A largely nonpolar patch, edged by a few charged side chains, poses a problem of fit: a binder has to shield the greasy surface from water while accommodating the charges at its rim. Here the patch is formed by helices and loops of an SGNH/GDSL hydrolase family protein from Chromobacteriaceae, and the binder is a 71-residue minibinder that meets it with two helices. All structures and binding outcomes below are computed, and none has been tested by experiment.

Target sequence: MFRVLIITDSLGFPRKTPSAVHYQETYVSLLKHQFPEIDFIHHGRGGGTIAELYDMSSYFHDTLDPDIVFIQSGIVDCAPRALSHTENRLISLLPFVRKPIFFLVRKWSRFLRKVRGISYTSINDFHEVVCKFNQSFSKVYWVEILPASDEYENHLEGVGVNISTFNKVLKRYNYIPTEDFNKEDMLSDFHHLSASGHRKVFERISQVIVESFSSADSNSQLSRCANYHSPPSIR

Starting binder: SSSSSSSSSSFLKRMIRRFLRFLEEFMEEMKAKSSSSSSSSEEEVEADIATISSIERLLRLLLRALDRADE

Predicted structure:
């Protein structure tokens, strides 16, 4: 049976806020309806970094043997943040002060994101995990991180440059372009897919699936990653 | 003596010091923004700074108490 693994952060799931995207409108549901003969496995976590998604999928790396993998990840990693992962965890462990501090961080969030601009994942660490995914599966396609509208950039200064920078990593491998997505393809939070956006992703993934019934070439991905490894370990 | 509680105290002190550095940075950035802004929001900014400063003071007292307990 032909098997497709889909690994996503929140962008692959239905939503209630800021506006509804029902399960039937998600690109995963659309794919299942279009290709009832394919075994689609969707795995993911809202708010997950690429490293978290890699660790979460560890049971699949050697056992599932999917024919194709589609991964949508990166906005969590590269979006400018007010607090680092470590800072978030430390504040959460201080019960007397966490409520007023998180309230003030949220109140000042736009300002803090601008002046601190913390990425949860460095570009080098992001690329390292991309290579780990590409090595763990025979054929991986990367859904590009969605483009930032002018409104998103105004709300979150620097997000456009960060998206472009991280997408340069993905573009070195098999990828599904999203540069032509517009405001209608996203919800009012600027980065979650609308029903229109889900349909576009569905259509582009469908094209890749159809082409894959006639050919496969996993060797070119491994070749490109081989030039990006850390220095070899010395015995 | 048993070192288990000493390790926990050392971790807690490091965590508090790291958090204090964040709070200082946060207040410095708020003050910088306030000095460049119009006056209508200044009272709210000062109240927010005072809240953070109160938390900072509490944590510094806790840190001193932990240091004294280890001497």
């Amino acid at each position: 049976m032909f098997r497709v693994l889909i690994i996503t952060d929140s962008l692959g799931f239905p939503r209630k806020t800021p506006s509804a995207v029902h399960y039937q409108e998600t690109y995963v549901s659309l794919l299942k309806h279009q290709f009832p003969e394919i075994d689609f496995i969707h795995h993911g976590r809202g708010g997950g970094t690429i490293a978290e998604l890699y660790d979460m999928s560890s049971y699949f790396h050697d056992t599932l043997d999917p024919d194709i993998v589609f991964i949508q990840s990166g906005i969590v990693d590269c979006a400018p943040r007010a607090l680092s992962h470590t800072e978030n965890r430390l504040i959460s462990l201080l019960p007397f002060v966490r409520k007023p501090i998180f309230f003030l961080v949220r109140k000042w969030s736009r300002f803090l994101r601008k002046v601190r601009g913390i990425s949860y994942t460095s570009i080098n660490d992001f690329h390292e995990v991309v290579c780990k995914f590409n090595q763990s599966f025979s054929k991986v396609y990367w859904v590009e991180i969605l483009p930032a509208s002018d409104e998103y950039e105004n709300h979150l200064e620097g997000v456009g440059v960060n998206i472009s920078t991280f997408n340069k990593v993905l573009k070195r491998y098999n990828y599904i372009p999203t540069e032509d997505f517009n405001k209608e393809d996203m919800l009012s939070d600027f980065h979650h897919l609308s029903a229109s956006g889900h349909r576009k992703v569905f259509e582009r993934i469908s094209q890749v699936i159809v082409e894959s019934f006639s050919s496969a070439d996993s060797n070119s991905q491994l070749s490109r990653c081989a030039n990006y490894h850390s220095p070899p370990s010395i015995r | 003596s048993s070192s288990s509680s000493s390790s926990s105290s050392s971790f807690l002190k490091r965590m508090i010091r790291r958090f204090l550095r964040f709070l200082e940075e946060f207040m410095e950035e708020m003050k910088a923004k306030s000095s460049s802004s119009s006056s209508s929001s200044e009272e709210e900014v000062e109240a927010d700074i005072a809240t953070i400063s109160s938390i900072e003071r509490l944590l510094r007292l806790l840190l001193r108490a932990l240091d004294r307990a280890d001497e």

Trial 1 makes Lys33Leu in the binder's first helix, where the lysine lies against the target's Trp108 and Phe111. Predicted binding after the substitution is about the same, and the starting design remains the running best. Leucine keeps both aromatic partners, suggesting that the lysine contributes through its hydrocarbon stem more than its charge.

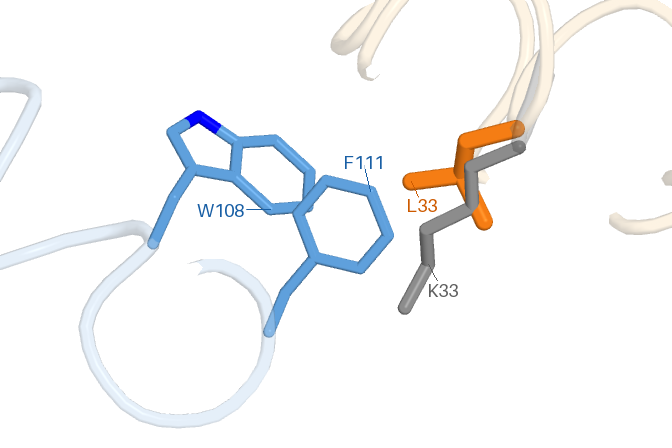
Lys33Leu beside Trp108 and Phe111, with the old side chain gray, the new one orange and target residues blue. The close-ups each come from a single predicted structure, whose polar contacts are dashed; the description keeps to bonds found in a majority of the models.

Trial 2 combines Glu29Ser/Lys33Trp/Ile55Trp. Glu29 touches the target's Phe111 and Val115, Lys33 the aromatic pair, and Ile55, in the second helix, the target's Val97, Pro100 and Ile101. The combination renders the binder less potent in the prediction and is dropped. No reliable binding pose emerges. Two bulky indole rings may crowd the interface, but the three effects cannot be separated.

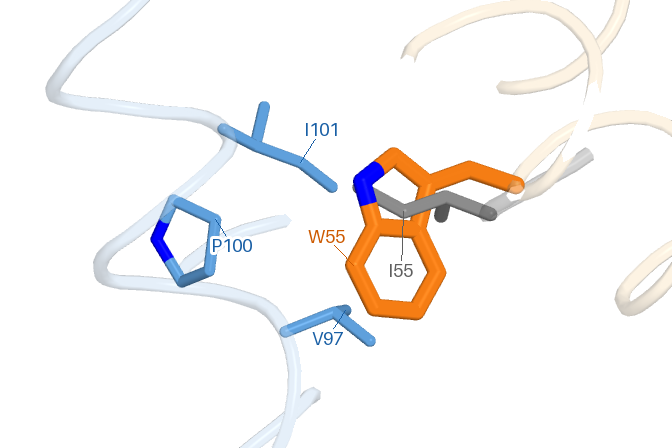
Ile55Trp with the target's Val97, Pro100 and Ile101.

Trial 3 tests Glu29Asn, replacing the glutamate that rests on the target's Phe111 and Val115. The computed verdict is stabilizing for binding, and this variant becomes the running best. Asparagine retains only the Phe111 contact, so added packing does not explain the gain. A neutral amide may cost less to place against a nonpolar surface than a carboxylate; the earlier serine, accompanied by two tryptophans, does not test that idea.

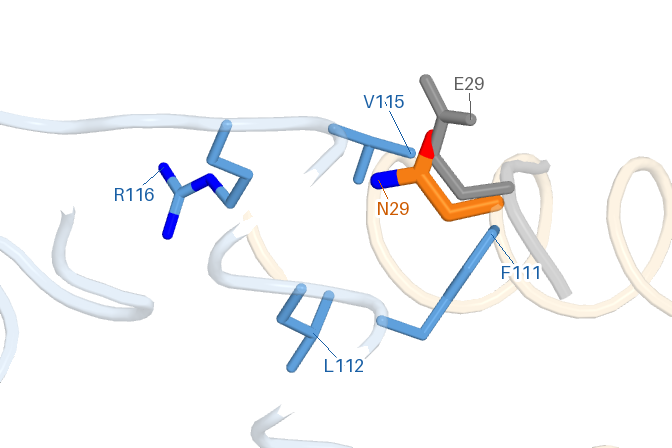
Glu29Asn with the target's Phe111, Leu112, Val115 and Arg116.

Trial 4 introduces Arg18Ile/Phe22Trp/Lys33Met along the first helix. In the running best, Arg18 grazes the target's Thr86, Phe22 contacts Leu83 and Arg116, and Lys33 covers Trp108 and Phe111. Binding is predicted to be weaker, so the set is discarded. Ile18 brushes Leu90, and Met33 keeps the lysine's partners. Trp22 reaches the target's Leu83, Glu87, Ile91, Ile101 and Val105 and hydrogen-bonds to Glu87, but gives up Arg116, while the binder's Phe26 loses Trp108. The larger ring may disturb neighboring packing, although no substitution is isolated.

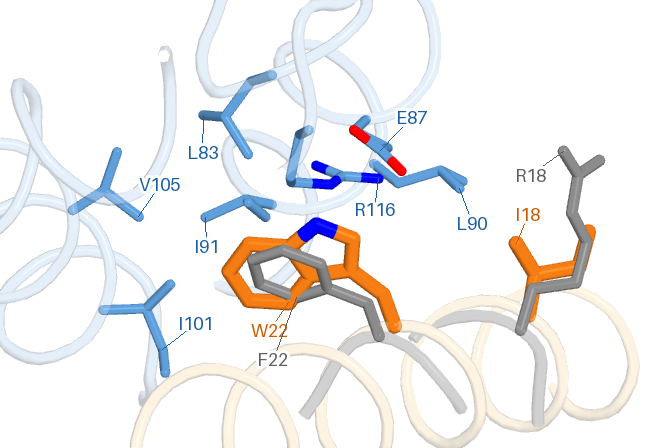
Phe22Trp and Arg18Ile amid target residues including Leu83, Glu87, Leu90, Ile91 and Arg116.

Trial 5 makes Met30Leu at a first-helix position touching the target's Trp108. The modeled binder is neither more nor less potent, and methionine stays. Leucine contacts both Trp108 and Phe111, and the binder's Arg18 settles on Leu90. Either aliphatic side chain apparently serves here.

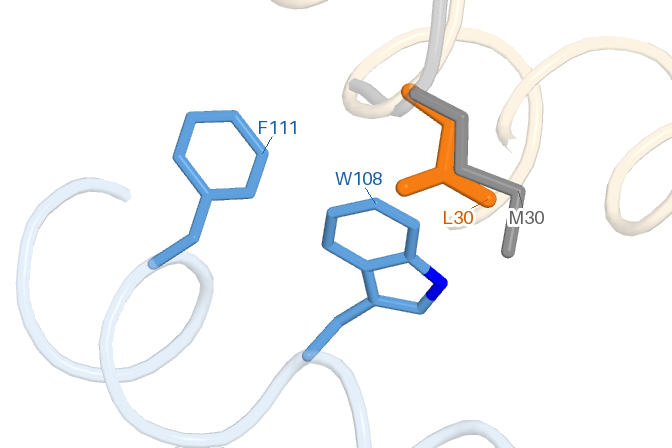
Met30Leu with the target's Trp108 and Phe111.

Trial 6 applies Phe22Ala/Phe26Leu/Thr51Ser. Phe22 meets the target's Leu83 and Arg116, Phe26 sits among Leu104, Val105, Trp108 and Leu112, and Thr51 touches Leu104 from the second helix. The set is predicted to be strongly destabilizing for binding and is rejected. The model finds no dependable pose, plausibly because shrinking three side chains together removes too much nonpolar surface.

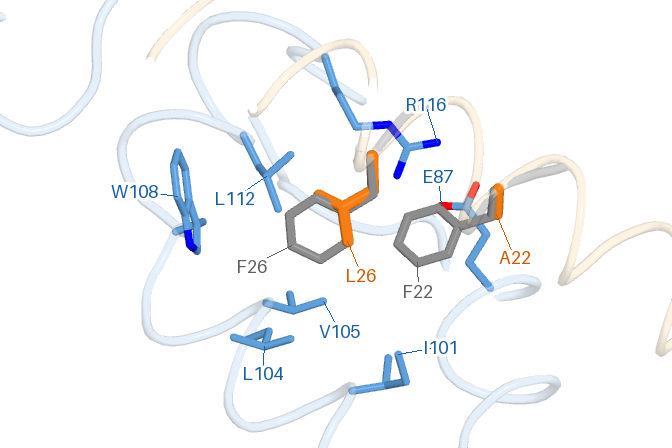
Phe26Leu and Phe22Ala, laid onto the earlier design's pose, near target residues including Leu104, Val105, Trp108, Leu112 and Arg116.

Trial 7 places Ser5Glu near the binder's N terminus, where serine has no consistent target contact. Computed binding is weaker, and serine is retained. Glutamate also stays clear of the target. Elsewhere, the binder's Asp48 regains packing with Lys107 and Lys33 loses Trp108, but these distant shifts offer no clear explanation.

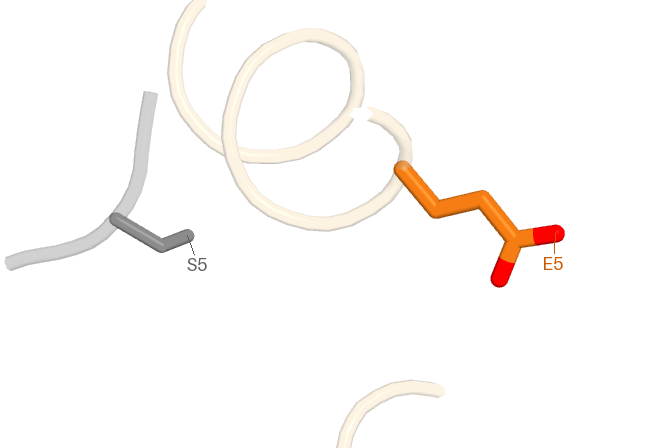
Ser5Glu, with the old binder laid onto the new pose and no target residue close enough to draw.

Trial 8 tests Glu44Asp in the second helix, where glutamate lies along the target's Lys107 and forms a salt bridge with it. The substitution lowers predicted potency and is not kept. Aspartate makes no lasting target contact. It carries the same charge but is one methylene shorter, so reach probably matters.

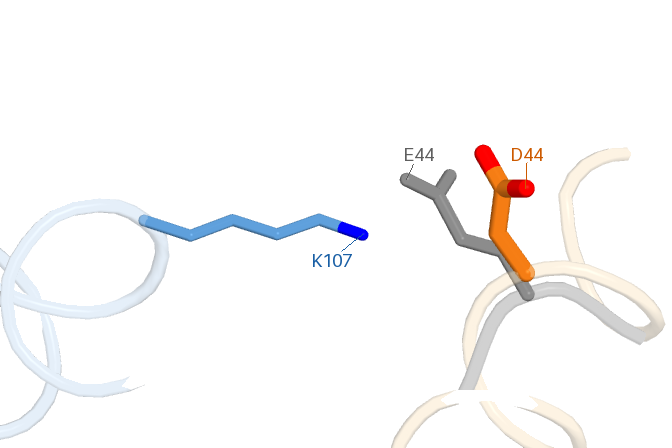
Glu44Asp with the target's Lys107.

Trial 9 combines Met15Ile/Leu59Ser/Leu62Val. Met15, in the first helix, touches the target's Leu90, while the two second-helix leucines have no regular target partners. The computed effect is strongly stabilizing for binding, and all three substitutions join Glu29Asn in the running best. Ile15 contacts Leu90 and Leu94, Ser59 just reaches Val97, and Val62 remains off the target. The binder's Phe22 gains Ile91 and Asn29 gains Val115, although Phe26 loses Trp108 and Glu25 approaches the like-charged Glu87. The first helix may seat better overall, but no single substitution can be credited.

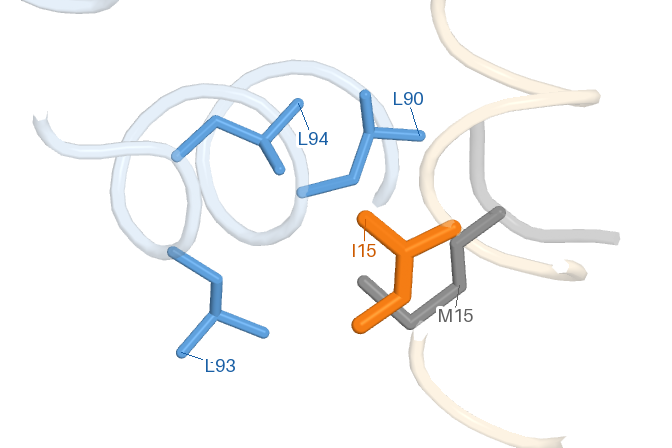
Met15Ile with the target's Leu90, Leu93 and Leu94.

Trial 10 introduces Lys33Leu/Ser36Arg/Ile55Ser. Lys33 contacts the target's Trp108 and Phe111, Ser36 has no steady partner, and Ile55 covers Val97, Pro100 and Ile101. Predicted binding is much weaker, and the variant is dropped. No trustworthy pose results. Because Lys33Leu alone was neutral earlier, suspicion falls on the small polar serine at a hydrophobic contact, though the new arginine may contribute.

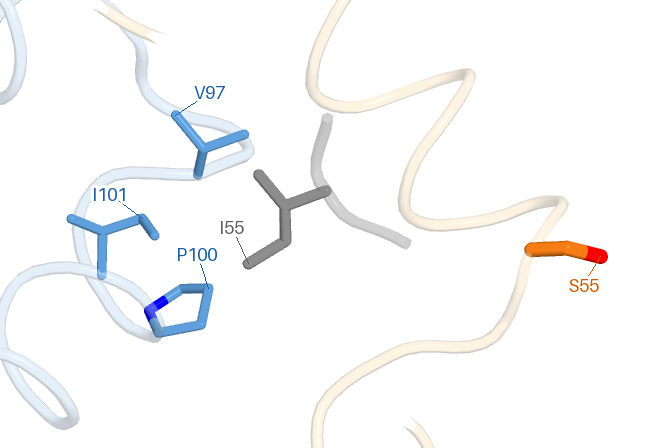
Ile55Ser, laid onto the earlier design's pose, with the target's Val97, Pro100 and Ile101.

Trial 11 makes Arg18Gln, where the arginine now leans on the target's Leu90. This renders the modeled binder less potent, so arginine stays. Glutamine preserves the Leu90 contact, leaving the decline unexplained by contacts. Arginine's length or charge may help, which would also be compatible with the earlier variant containing Arg18Ile.

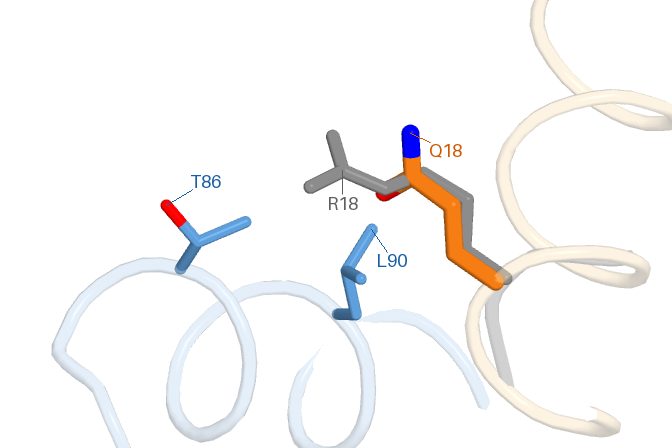
Arg18Gln with the target's Thr86 and Leu90.

Trial 12 applies Ile15Met/Leu23Ala/Met30Leu. Ile15 touches the target's Leu90 and Leu94, Leu23 touches Ile101, and Met30 now meets both Trp108 and Phe111. The predicted verdict is strongly destabilizing for binding, and the running best stands. Met15 trades Leu94 for Leu93, Ala23 loses hold of the target, and Leu30 keeps both aromatics. Among other shifts, the binder's Phe19 loses Ile91. Since Met30Leu was tolerated before, positions 15 and 23 are the likelier causes.

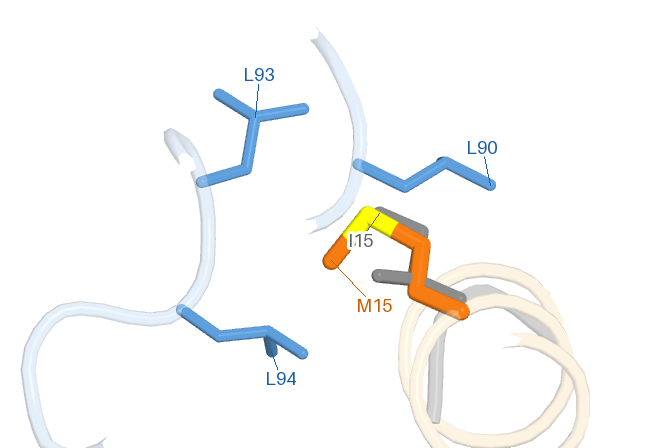
Ile15Met with the target's Leu90, Leu93 and Leu94.

Trial 13 tests Met30Leu alone on the current running best, with methionine against the target's Trp108 and Phe111. Computed binding is essentially the same, and the substitution is not adopted. Leucine holds both partners, while the binder's Phe26 gains Trp108 and Glu44 loses it. The two side chains again appear interchangeable.

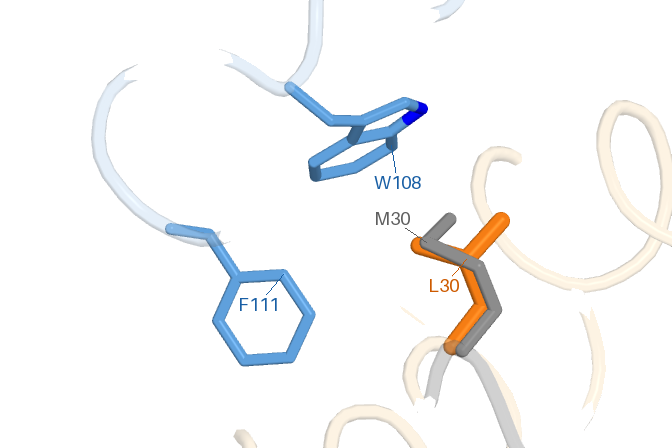
Met30Leu beside the target's Trp108 and Phe111.

Trial 14 revisits Lys33Leu, where lysine still rests on the target's Trp108 and Phe111. Predicted potency neither rises nor falls appreciably, so lysine remains. Leucine preserves both contacts, and the binder's Met30 loses Phe111. A fully nonpolar residue seems to offer no advantage over the lysine stem.

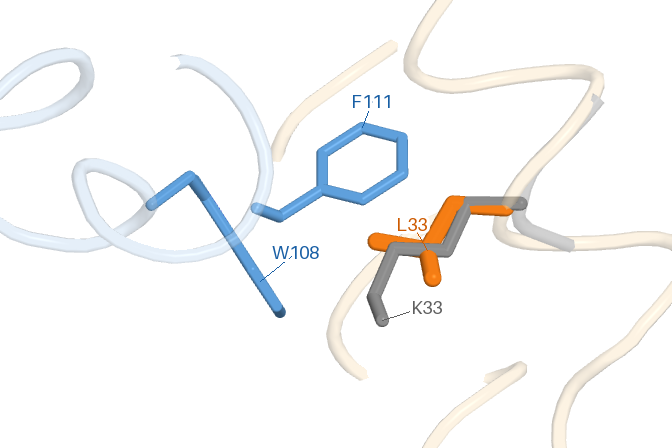
Lys33Leu beside the target's Trp108 and Phe111.

Trial 15 combines Leu23Ala/Ile55Ser/Leu58Ala. Leu23 and Ile55 approach the target's Ile101 from different helices, Ile55 also touches Val97 and Pro100, and Leu58 has no persistent target contact. The set is computed to destabilize binding severely and is rejected. Its pose cannot be assigned with confidence. Stripping cover from Ile101 on two sides is a plausible cause, and Leu58Ala could also loosen the binder's own fold.

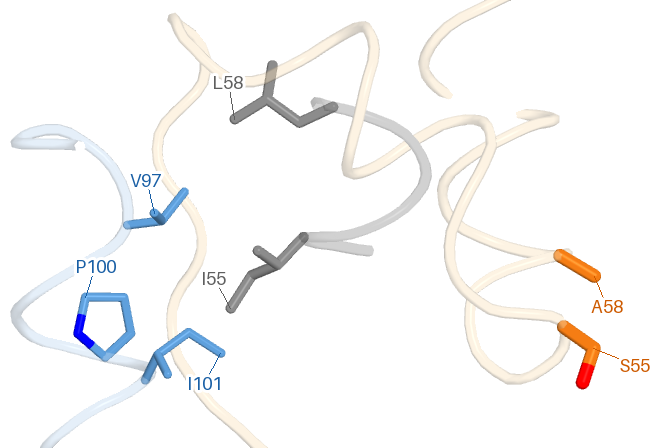
Ile55Ser and Leu58Ala, laid onto the earlier design's pose, with the target's Val97, Pro100 and Ile101.

Trial 16 isolates Leu23Ala, whose leucine has the target's Ile101 as its sole partner. Binding is predicted to be much weaker, and leucine is kept. Alanine no longer reaches the target, and the binder's Phe19 and Phe26 lose Ile91 and Val105, respectively. Leu23 thus appears to support the packing of both rings, and its removal could account for much of the decline in trials 12 and 15.

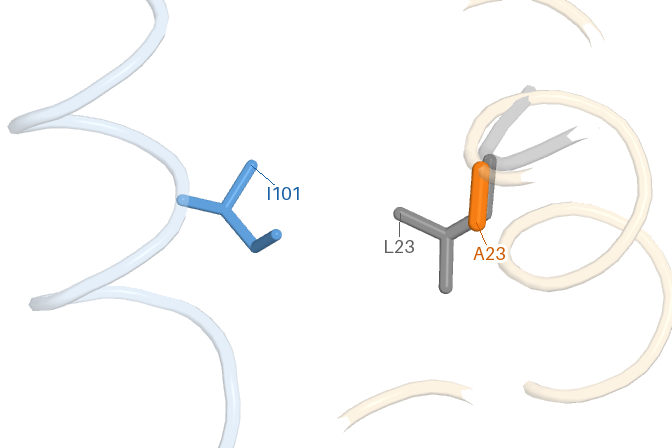
Leu23Ala with the target's Ile101.

Trial 17 introduces Ser6Arg/Met30Leu/Ile55Ser. Ser6 makes no stable target contact, Met30 touches Trp108 and Phe111, and Ile55 lies on Val97, Pro100 and Ile101. The combination renders the binder far less potent in the prediction and is discarded. No credible pose is found, as with every variant that replaces Ile55. That pattern suggests a need for a medium-sized hydrophobe there, although position 55 is never changed alone.

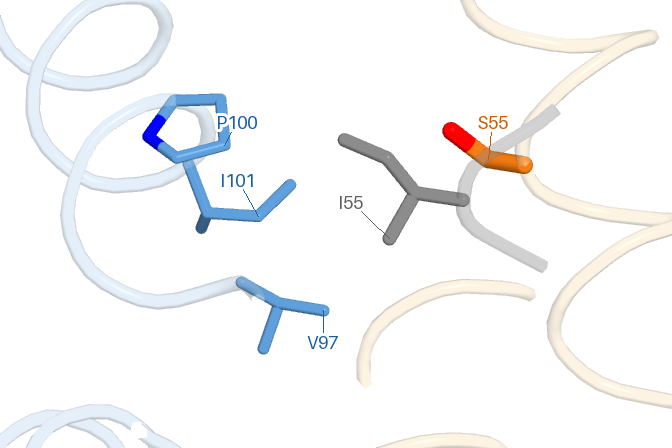
Ile55Ser, laid onto the earlier design's pose, beside the target's Val97, Pro100 and Ile101.

Trial 18 makes Phe19Trp, where the first-helix phenylalanine nestles among the target's Ile91, Leu94, Val97 and Ile101. The modeled verdict is strongly destabilizing for binding, and phenylalanine stays. Tryptophan keeps all four partners, but the binder's Ile15 loses Leu94, Leu23 loses Ile101 and Met30 loses Phe111. The larger ring probably props the helix away from the surface.

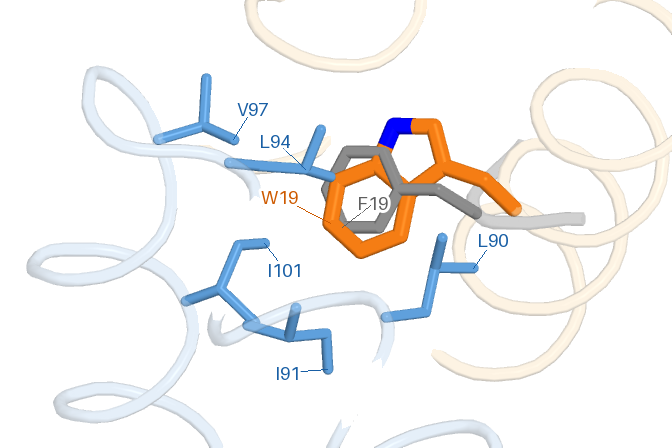
Phe19Trp with the target's Leu90, Ile91, Leu94, Val97 and Ile101.

The best design overall is that of trial 9, carrying Met15Ile/Glu29Asn/Leu59Ser/Leu62Val. It is predicted to bind far better than the starting design, and its interface is modeled with confidence.

Final binder: SSSSSSSSSSFLKRIIRRFLRFLEEFMENMKAKSSSSSSSSEEEVEADIATISSIERLSRLVLRALDRADE

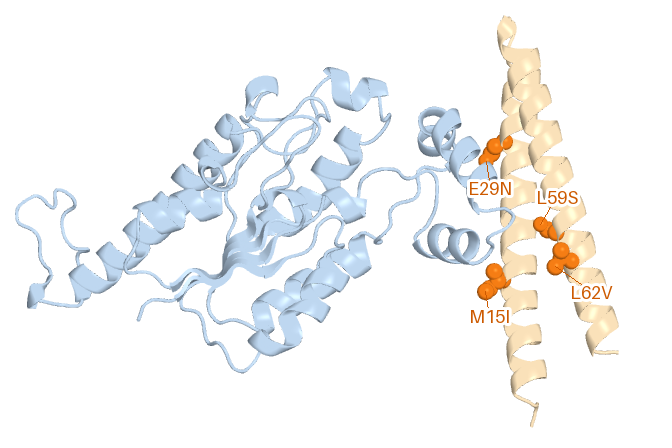
The whole final complex, with the target pale blue, the binder pale orange and side chains that differ from the start as orange spheres.

For this target, the predictions favor closely fitted hydrophobic side chains over added bulk. The clearest preferences are for phenylalanine rather than tryptophan at binder position 19 and leucine rather than alanine at 23, both against the target's Ile101. Combined substitutions lend less direct support to Ile15 on the target's Leu90 and Leu94, Phe22 by Leu83 and Ile91, Phe26 by Leu104, Val105 and Leu112, and Ile55 over Val97, Pro100 and Ile101. Ser59 and Val62 accompany the largest predicted gain, but their own contributions are unknown. Against the target's Trp108 and Phe111, position 30 accepts methionine or leucine, and position 33 lysine or leucine.

At the rim, the predictions favor neutral asparagine over glutamate at binder position 29, arginine over glutamine at 18, and a glutamate at 44 long enough to reach the target's Lys107. The binder's Asp48 and Glu25 form further modeled salt bridges, with Lys107 and Arg116 respectively, but are never varied. The changes to avoid are trimming the central hydrophobes to alanine or serine, forcing tryptophan into packed positions, shortening Glu44 and, for reasons the contacts do not reveal, placing glutamate at position 5.